Client: A lone tyrosine sits among the leucines and alanines of this site on ribonuclease VapC from Actinomycetes. I have a 67-residue minibinder for it.

Target sequence: MIVLDSGVLIAYANPDDAHHRGVLDLLSRASDESFSVTALTLAEALIHPVRADIVGEMVKAIAALGLYVEDLREQDAVALARVRAATGLKMPDALVVHTAERFGGSVATTDARLAAAAESRGLLVHQI

Starting binder: MVEEIRRLVEAYIQLVELIEARIEKVGLSEEQVRMAAEFLAYAPEILVEQIRRAIERARSGGGSSNQ

Consultant: That is target Y12, which the binder's first helix covers with L15 and L18, while its second helix lies against target K60 through A64. The structures and effects I describe come from a structural model, so they are plausible predictions that no measurement has verified. Each step is compared with the working design, the best binder up to that point.

Client: What does Q14E do to the binder?

Consultant: Q14, in the first helix, hydrogen-bonds to target R21 and D25 and rests on L24. The mutation is expected to hurt badly. No reliable bound arrangement emerges, probably because glutamate cannot donate a hydrogen bond and brings negative charge near D25.

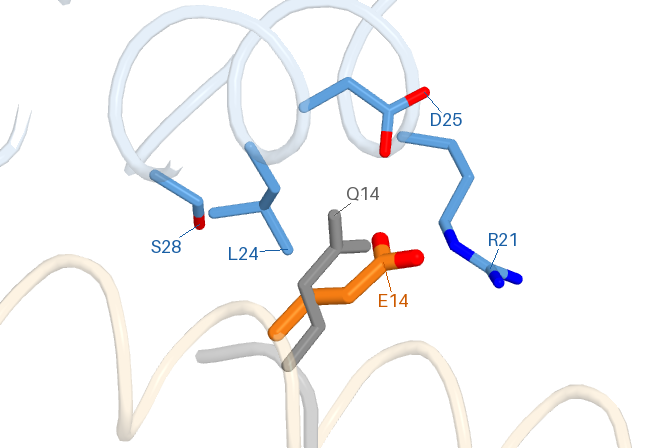
Q14E overlaid on the earlier pose near target R21, L24 and D25, with the old side chain gray, the new one orange and target residues blue. Each close-up shows one of several predicted models, with close polar atoms joined by dashes; the text counts only contacts that most of the models share.

Client: And A11H+I19V?

Consultant: In the same helix, A11 touches target R21 and I19 touches target A64. This pair is expected to hurt. H11 adds a hydrogen bond to target H20 and V19 still reaches A64, but binder R22 stops packing against target L65. The helix may sit less snugly, through either mutation.

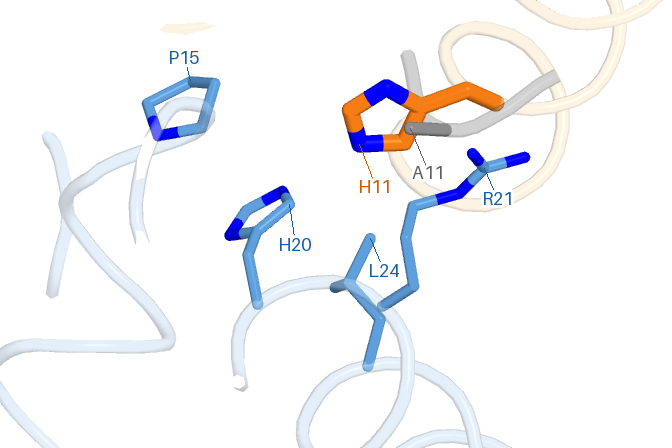
A11H beside target H20 and R21.

Client: How about Q14D+L18M?

Consultant: Q14 bridges target R21 and D25, while L18 lies on target Y12 and L27. The combination is expected to hurt greatly, leaving the binder's placement uncertain. Another acid near D25 is a plausible cause, though methionine may contribute.

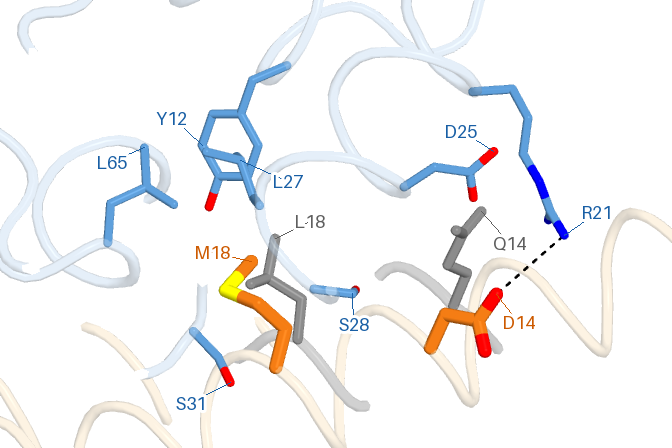
Q14D+L18M among target Y12, R21, D25 and L27.

Client: What happens with K25N+E38Q?

Consultant: K25, late in the first helix, hydrogen-bonds to target S31 and touches D32; E38, in the second, forms a salt bridge with target K60. Changing both is expected to hurt severely. The model finds no convincing complex, perhaps because asparagine has less reach and glutamine lacks the charge that pairs with K60.

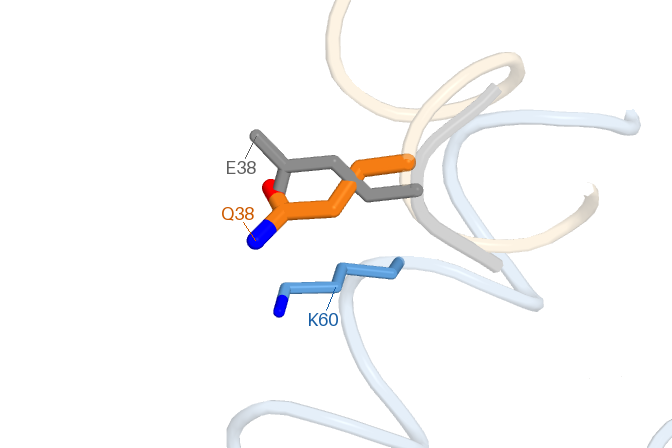
E38Q superimposed on the earlier pose beside target K60.

Client: And Q14E+M35Q?

Consultant: Q14 bonds to target R21 and D25, and M35, in the second helix, covers target V59, K60 and A63. This step is expected to hurt. E14 makes a salt bridge with R21 but sits near the like charge of D25. Q35 misses V59, and binder L28 loses target A64. Repulsion and thinner packing probably outweigh the bridge, though the contacts don't explain why Q14E alone fares worse.

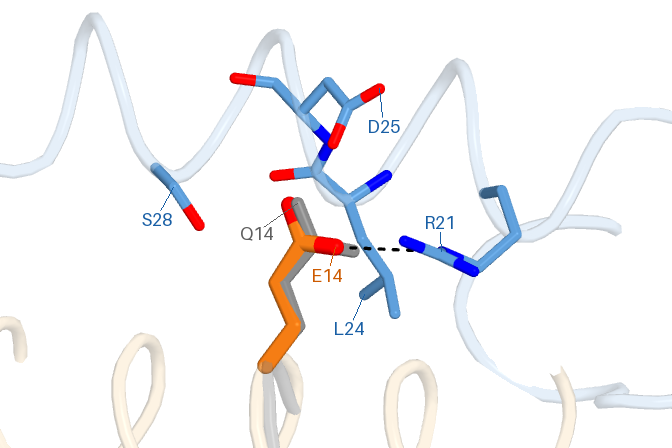
Q14E with target R21, L24 and D25.

Client: What about E38K+F39E?

Consultant: These second-helix neighbors both meet target K60, E38 through its salt bridge and F39 through packing that extends to target A61. The mutations are expected to hurt a great deal. No dependable pose remains; likely liabilities are lysine facing lysine and a charge replacing a nonpolar ring.

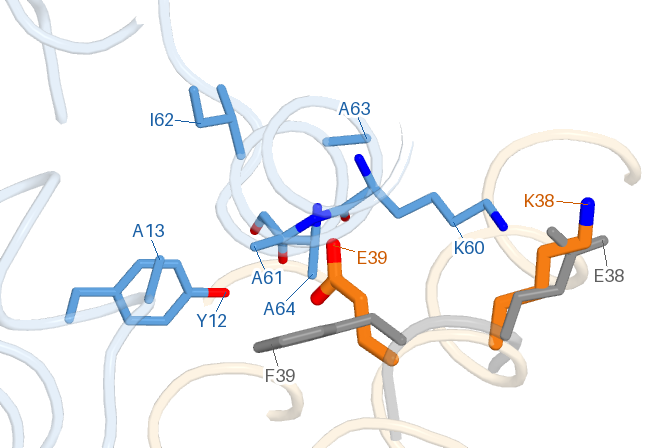
E38K+F39E overlaid on the earlier pose near target K60 and A61.

Client: How does K25Q fare?

Consultant: K25 contacts target S31 and D32, and replacing it is expected to hurt sharply. The binder has no clear placement. Glutamine can still hydrogen-bond, so lysine's length or its positive charge near D32 seems to matter.

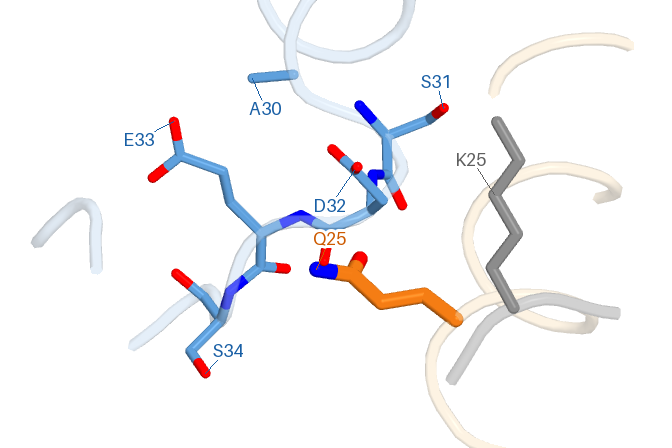
K25Q placed on the earlier pose near target S31, D32 and E33.

Client: And Q14Y?

Consultant: Glutamine sits over target L24, linking R21 and D25. Tyrosine there is expected to hurt badly, with no trustworthy complex predicted. Its rigid ring probably cannot reproduce the bonds of a slender amide.

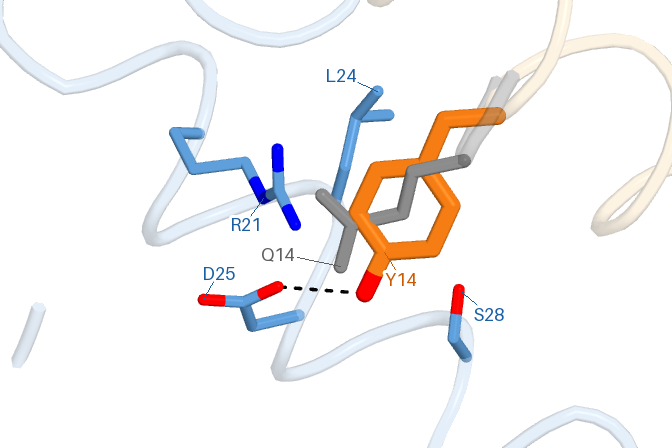
Q14Y beside target R21, L24 and D25.

Client: What comes of R22E+M35H?

Consultant: R22, in the first helix, hydrogen-bonds to the backbone of target S31, E33 and L65 and leans on target F35. Binder M35 covers target V59, K60 and A63. This step is expected to hurt heavily, and the pose becomes unreliable. Glutamate cannot donate to backbone carbonyls as arginine does, a likely cause, although histidine's share is unknown.

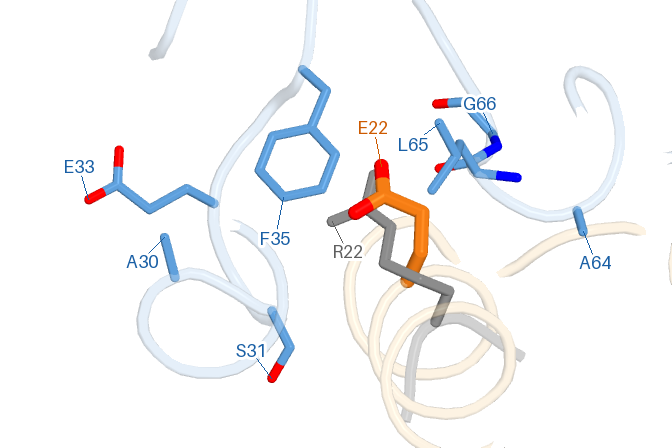
R22E overlaid on the earlier pose near target S31, E33, F35 and L65.

Client: How about E20L+A36G?

Consultant: E20, in the first helix, has no lasting target contact; A36, in the second, touches target A64. The pair is expected to help, and both enter the working design. L20 also stays off the target, while G36 only grazes K60 and A64. These contacts don't explain the gain, and neither mutation can be credited alone.

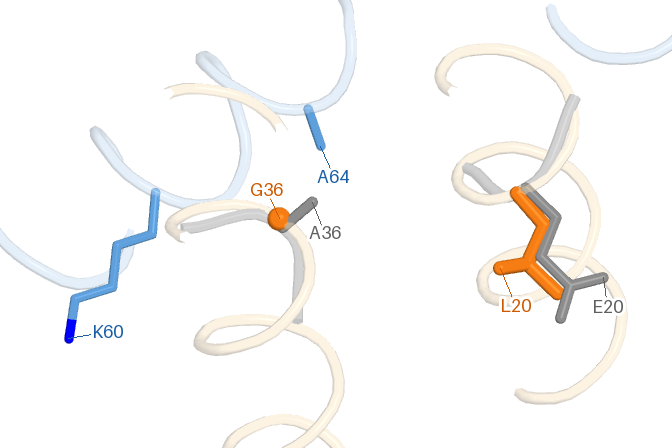
E20L+A36G, shown with target K60 and A64.

Client: What does Y42W do?

Consultant: Y42, in the second helix, rests against target E57. The swap is expected to make little difference and is not kept. Tryptophan meets the same residue, so its larger ring apparently adds nothing useful.

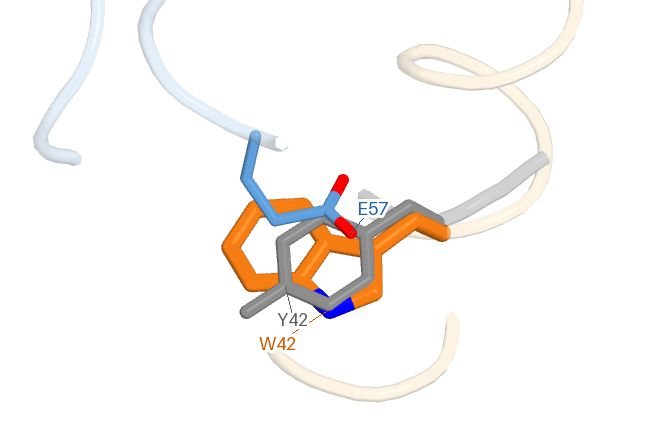
Y42W next to target E57.

Client: And A11Q+Y42K?

Consultant: A11 touches target R21, and Y42 touches target E57. This is expected to neither help nor hurt, so the working design stands. Q11 hydrogen-bonds to the backbone of target P15 and meets H20, while K42 hardly reaches E57. A gain may offset a loss, or both may matter little.

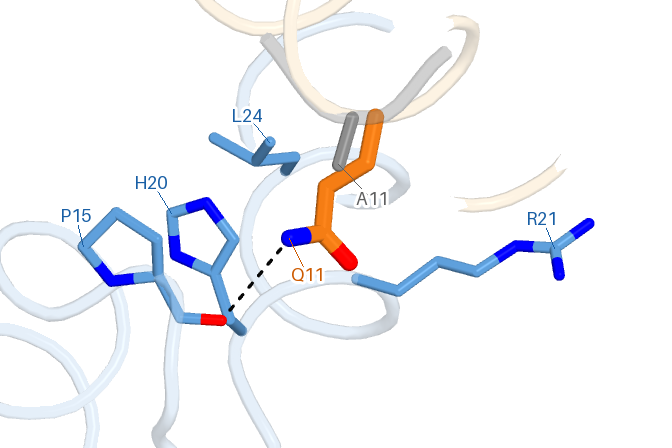
A11Q near target P15, H20 and R21.

Client: What about F39K?

Consultant: F39 lays its ring against target K60 and A61. Lysine is expected to hurt severely, leaving no credible bound arrangement. With no accompanying mutation, this suggests that the patch needs nonpolar packing, and a positive charge beside K60 may add to the damage.

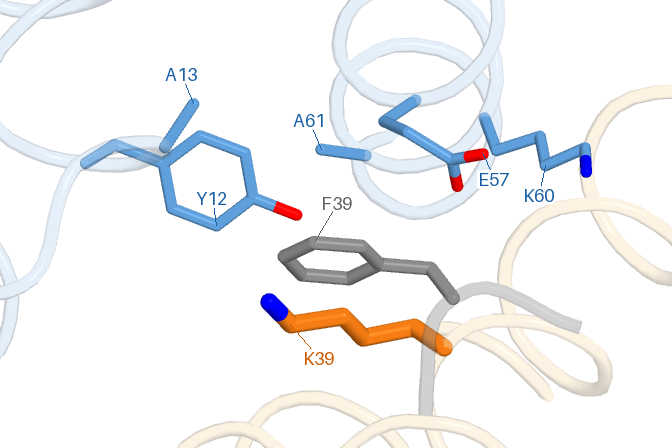
F39K superimposed on the earlier pose near target K60 and A61.

Client: How does E10Q+L18M turn out?

Consultant: In the first helix, E10 just brushes target R21, and L18 sits on target Y12 and L27. Together the mutations are expected to hurt greatly. Q10 has no regular contact. M18 keeps leucine's partners and adds target S28 and L65, but binder R22 loses its packing on L65. Methionine may crowd the arginine, or the lost charge near R21 may matter; touching more residues need not mean fitting better.

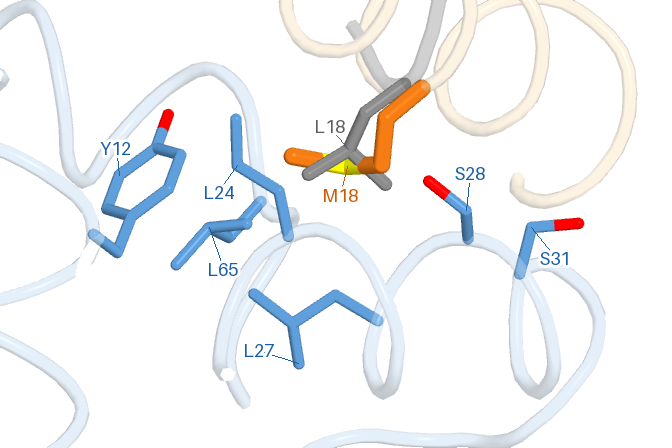
L18M among target Y12, L27, S28 and L65.

Client: And M35V+Y42R?

Consultant: M35 spans target V59, K60 and A63, while Y42 meets target E57. This step is expected to hurt badly. R42 gains a salt bridge with E57 and binder L18 reaches target L65, but V35 misses V59. Binder L28, E38 and I46 also lose packing on target A64, K60 and P15, respectively. Valine is short and less suited to helices, so it may unsettle the second helix, though its effect isn't isolated.

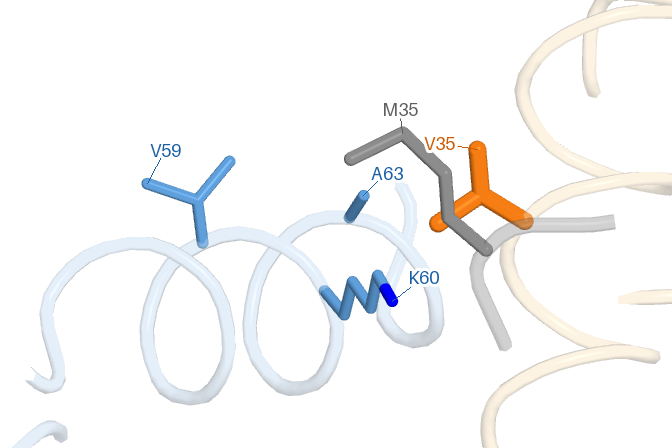
M35V beside target V59, K60 and A63.

Client: What happens with R7E+E49R?

Consultant: R7, in the first helix, has a backbone-mediated hydrogen bond with target R21; E49, in the second, has no consistent target partner. The exchange is expected to help, and both mutations are carried forward. E7 only skims R21, R49 stays off the target, and binder Q50 loses its bond to the backbone of target P15. The contacts offer no clear explanation, although removing a positive charge near R21 could ease repulsion.

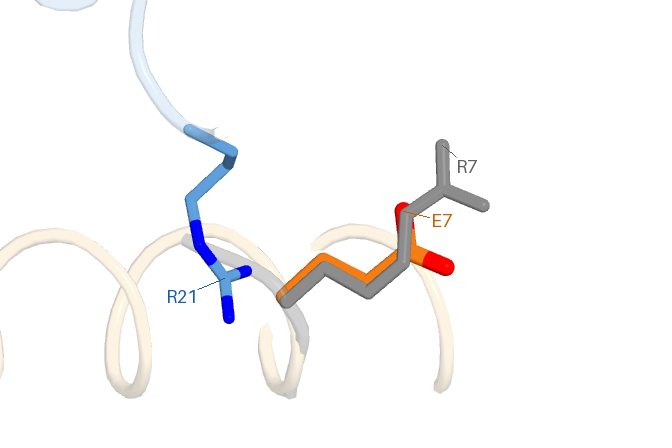
R7E near target R21.

Client: How about R22A+Y42P?

Consultant: R22 holds the target backbone at S31, E33 and L65, and Y42 lies on target E57. These replacements are expected to hurt a great deal, and the model cannot place the binder reliably. Alanine removes the side-chain hydrogen bonds and proline tends to disrupt helices, so either could be responsible.

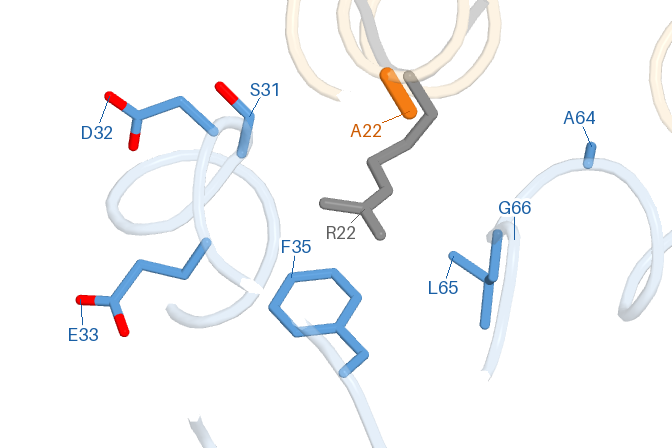
R22A overlaid on the earlier pose near target S31, E33, F35 and L65.

Client: And P44A?

Consultant: P44 sits within the second helix, with no persistent target contact. Alanine is expected to help, and it joins the working design. A44 stays off the target too, but binder F39 now reaches target A13, and binder Q50 regains its bond to the backbone of target P15. Restoring the backbone NH that proline lacks probably makes the helix more regular and positions those side chains better.

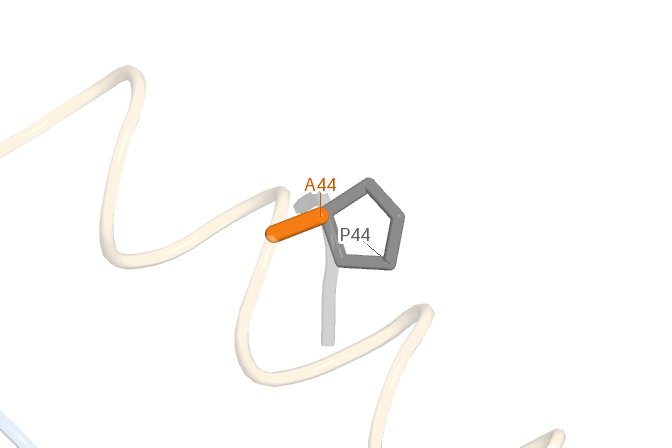
P44A, with no target residue near enough to appear.

Client: What does R22K+F39Y do?

Consultant: R22 bonds to the backbone of target S31, E33 and L65; F39 contacts target A13, K60 and A61. The pair is expected to hurt and is dropped. K22 keeps the packing but loses the bond to L65. Y39 adds a bond to the backbone of A13, and binder L18 touches L65. Lysine probably cannot span the backbone groups that arginine's forked tip reaches, though tyrosine may also carry a cost.

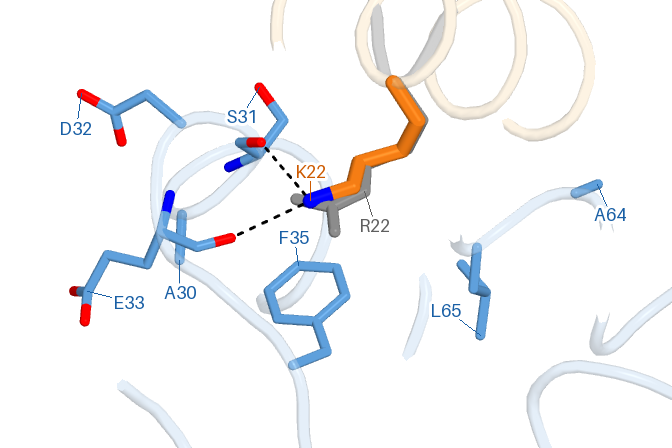
R22K among target S31, E33, F35 and L65.

Client: Which design comes out best overall?

Consultant: The one carrying R7E+E20L+A36G+P44A+E49R, which is predicted to be far better than the start, with a confidently modelled interface.

Its sequence: MVEEIRELVEAYIQLVELILARIEKVGLSEEQVRMGAEFLAYAAEILVRQIRRAIERARSGGGSSNQ

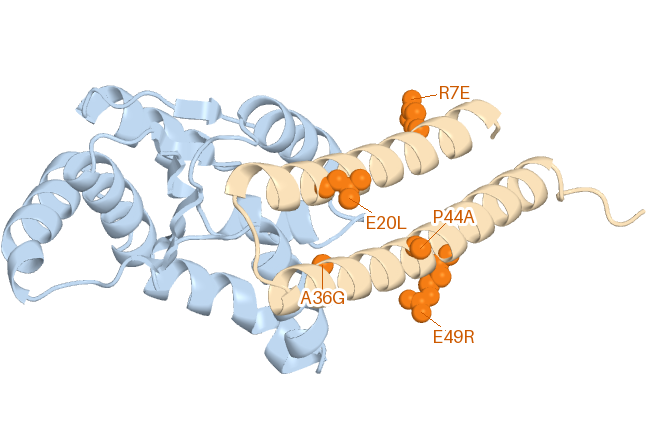
The whole final complex, with the target pale blue, the binder pale orange and side chains that differ from the start as orange spheres.

Client: So what does this target want from a binder?

Consultant: The predictions favor a nonpolar center with well-matched polar groups around it. On the first helix, L15 and L18 cover target Y12, and I19 meets target A64. Position 14 favors a neutral amide between target R21 and D25, position 22 an arginine for the target backbone, and position 25 a lysine by target S31 and D32. Acids at 7 and 10 appear to suit target R21.

On the second helix, they favor a long nonpolar M35, an acidic E38 and an aromatic F39 around target K60, though only F39 is changed in isolation. Farther along, I46 and Q50 meet target P15, and Q50 and R53 engage target D16. Position 42 tolerates some variety.

They argue against acids or a bulky ring at 14, charge at 39, shorter side chains at 22 or 25, and proline within the second helix. A new hydrogen bond or salt bridge is no guarantee of improvement: the predicted gains come from keeping the main contacts and adjusting residues beside or away from them.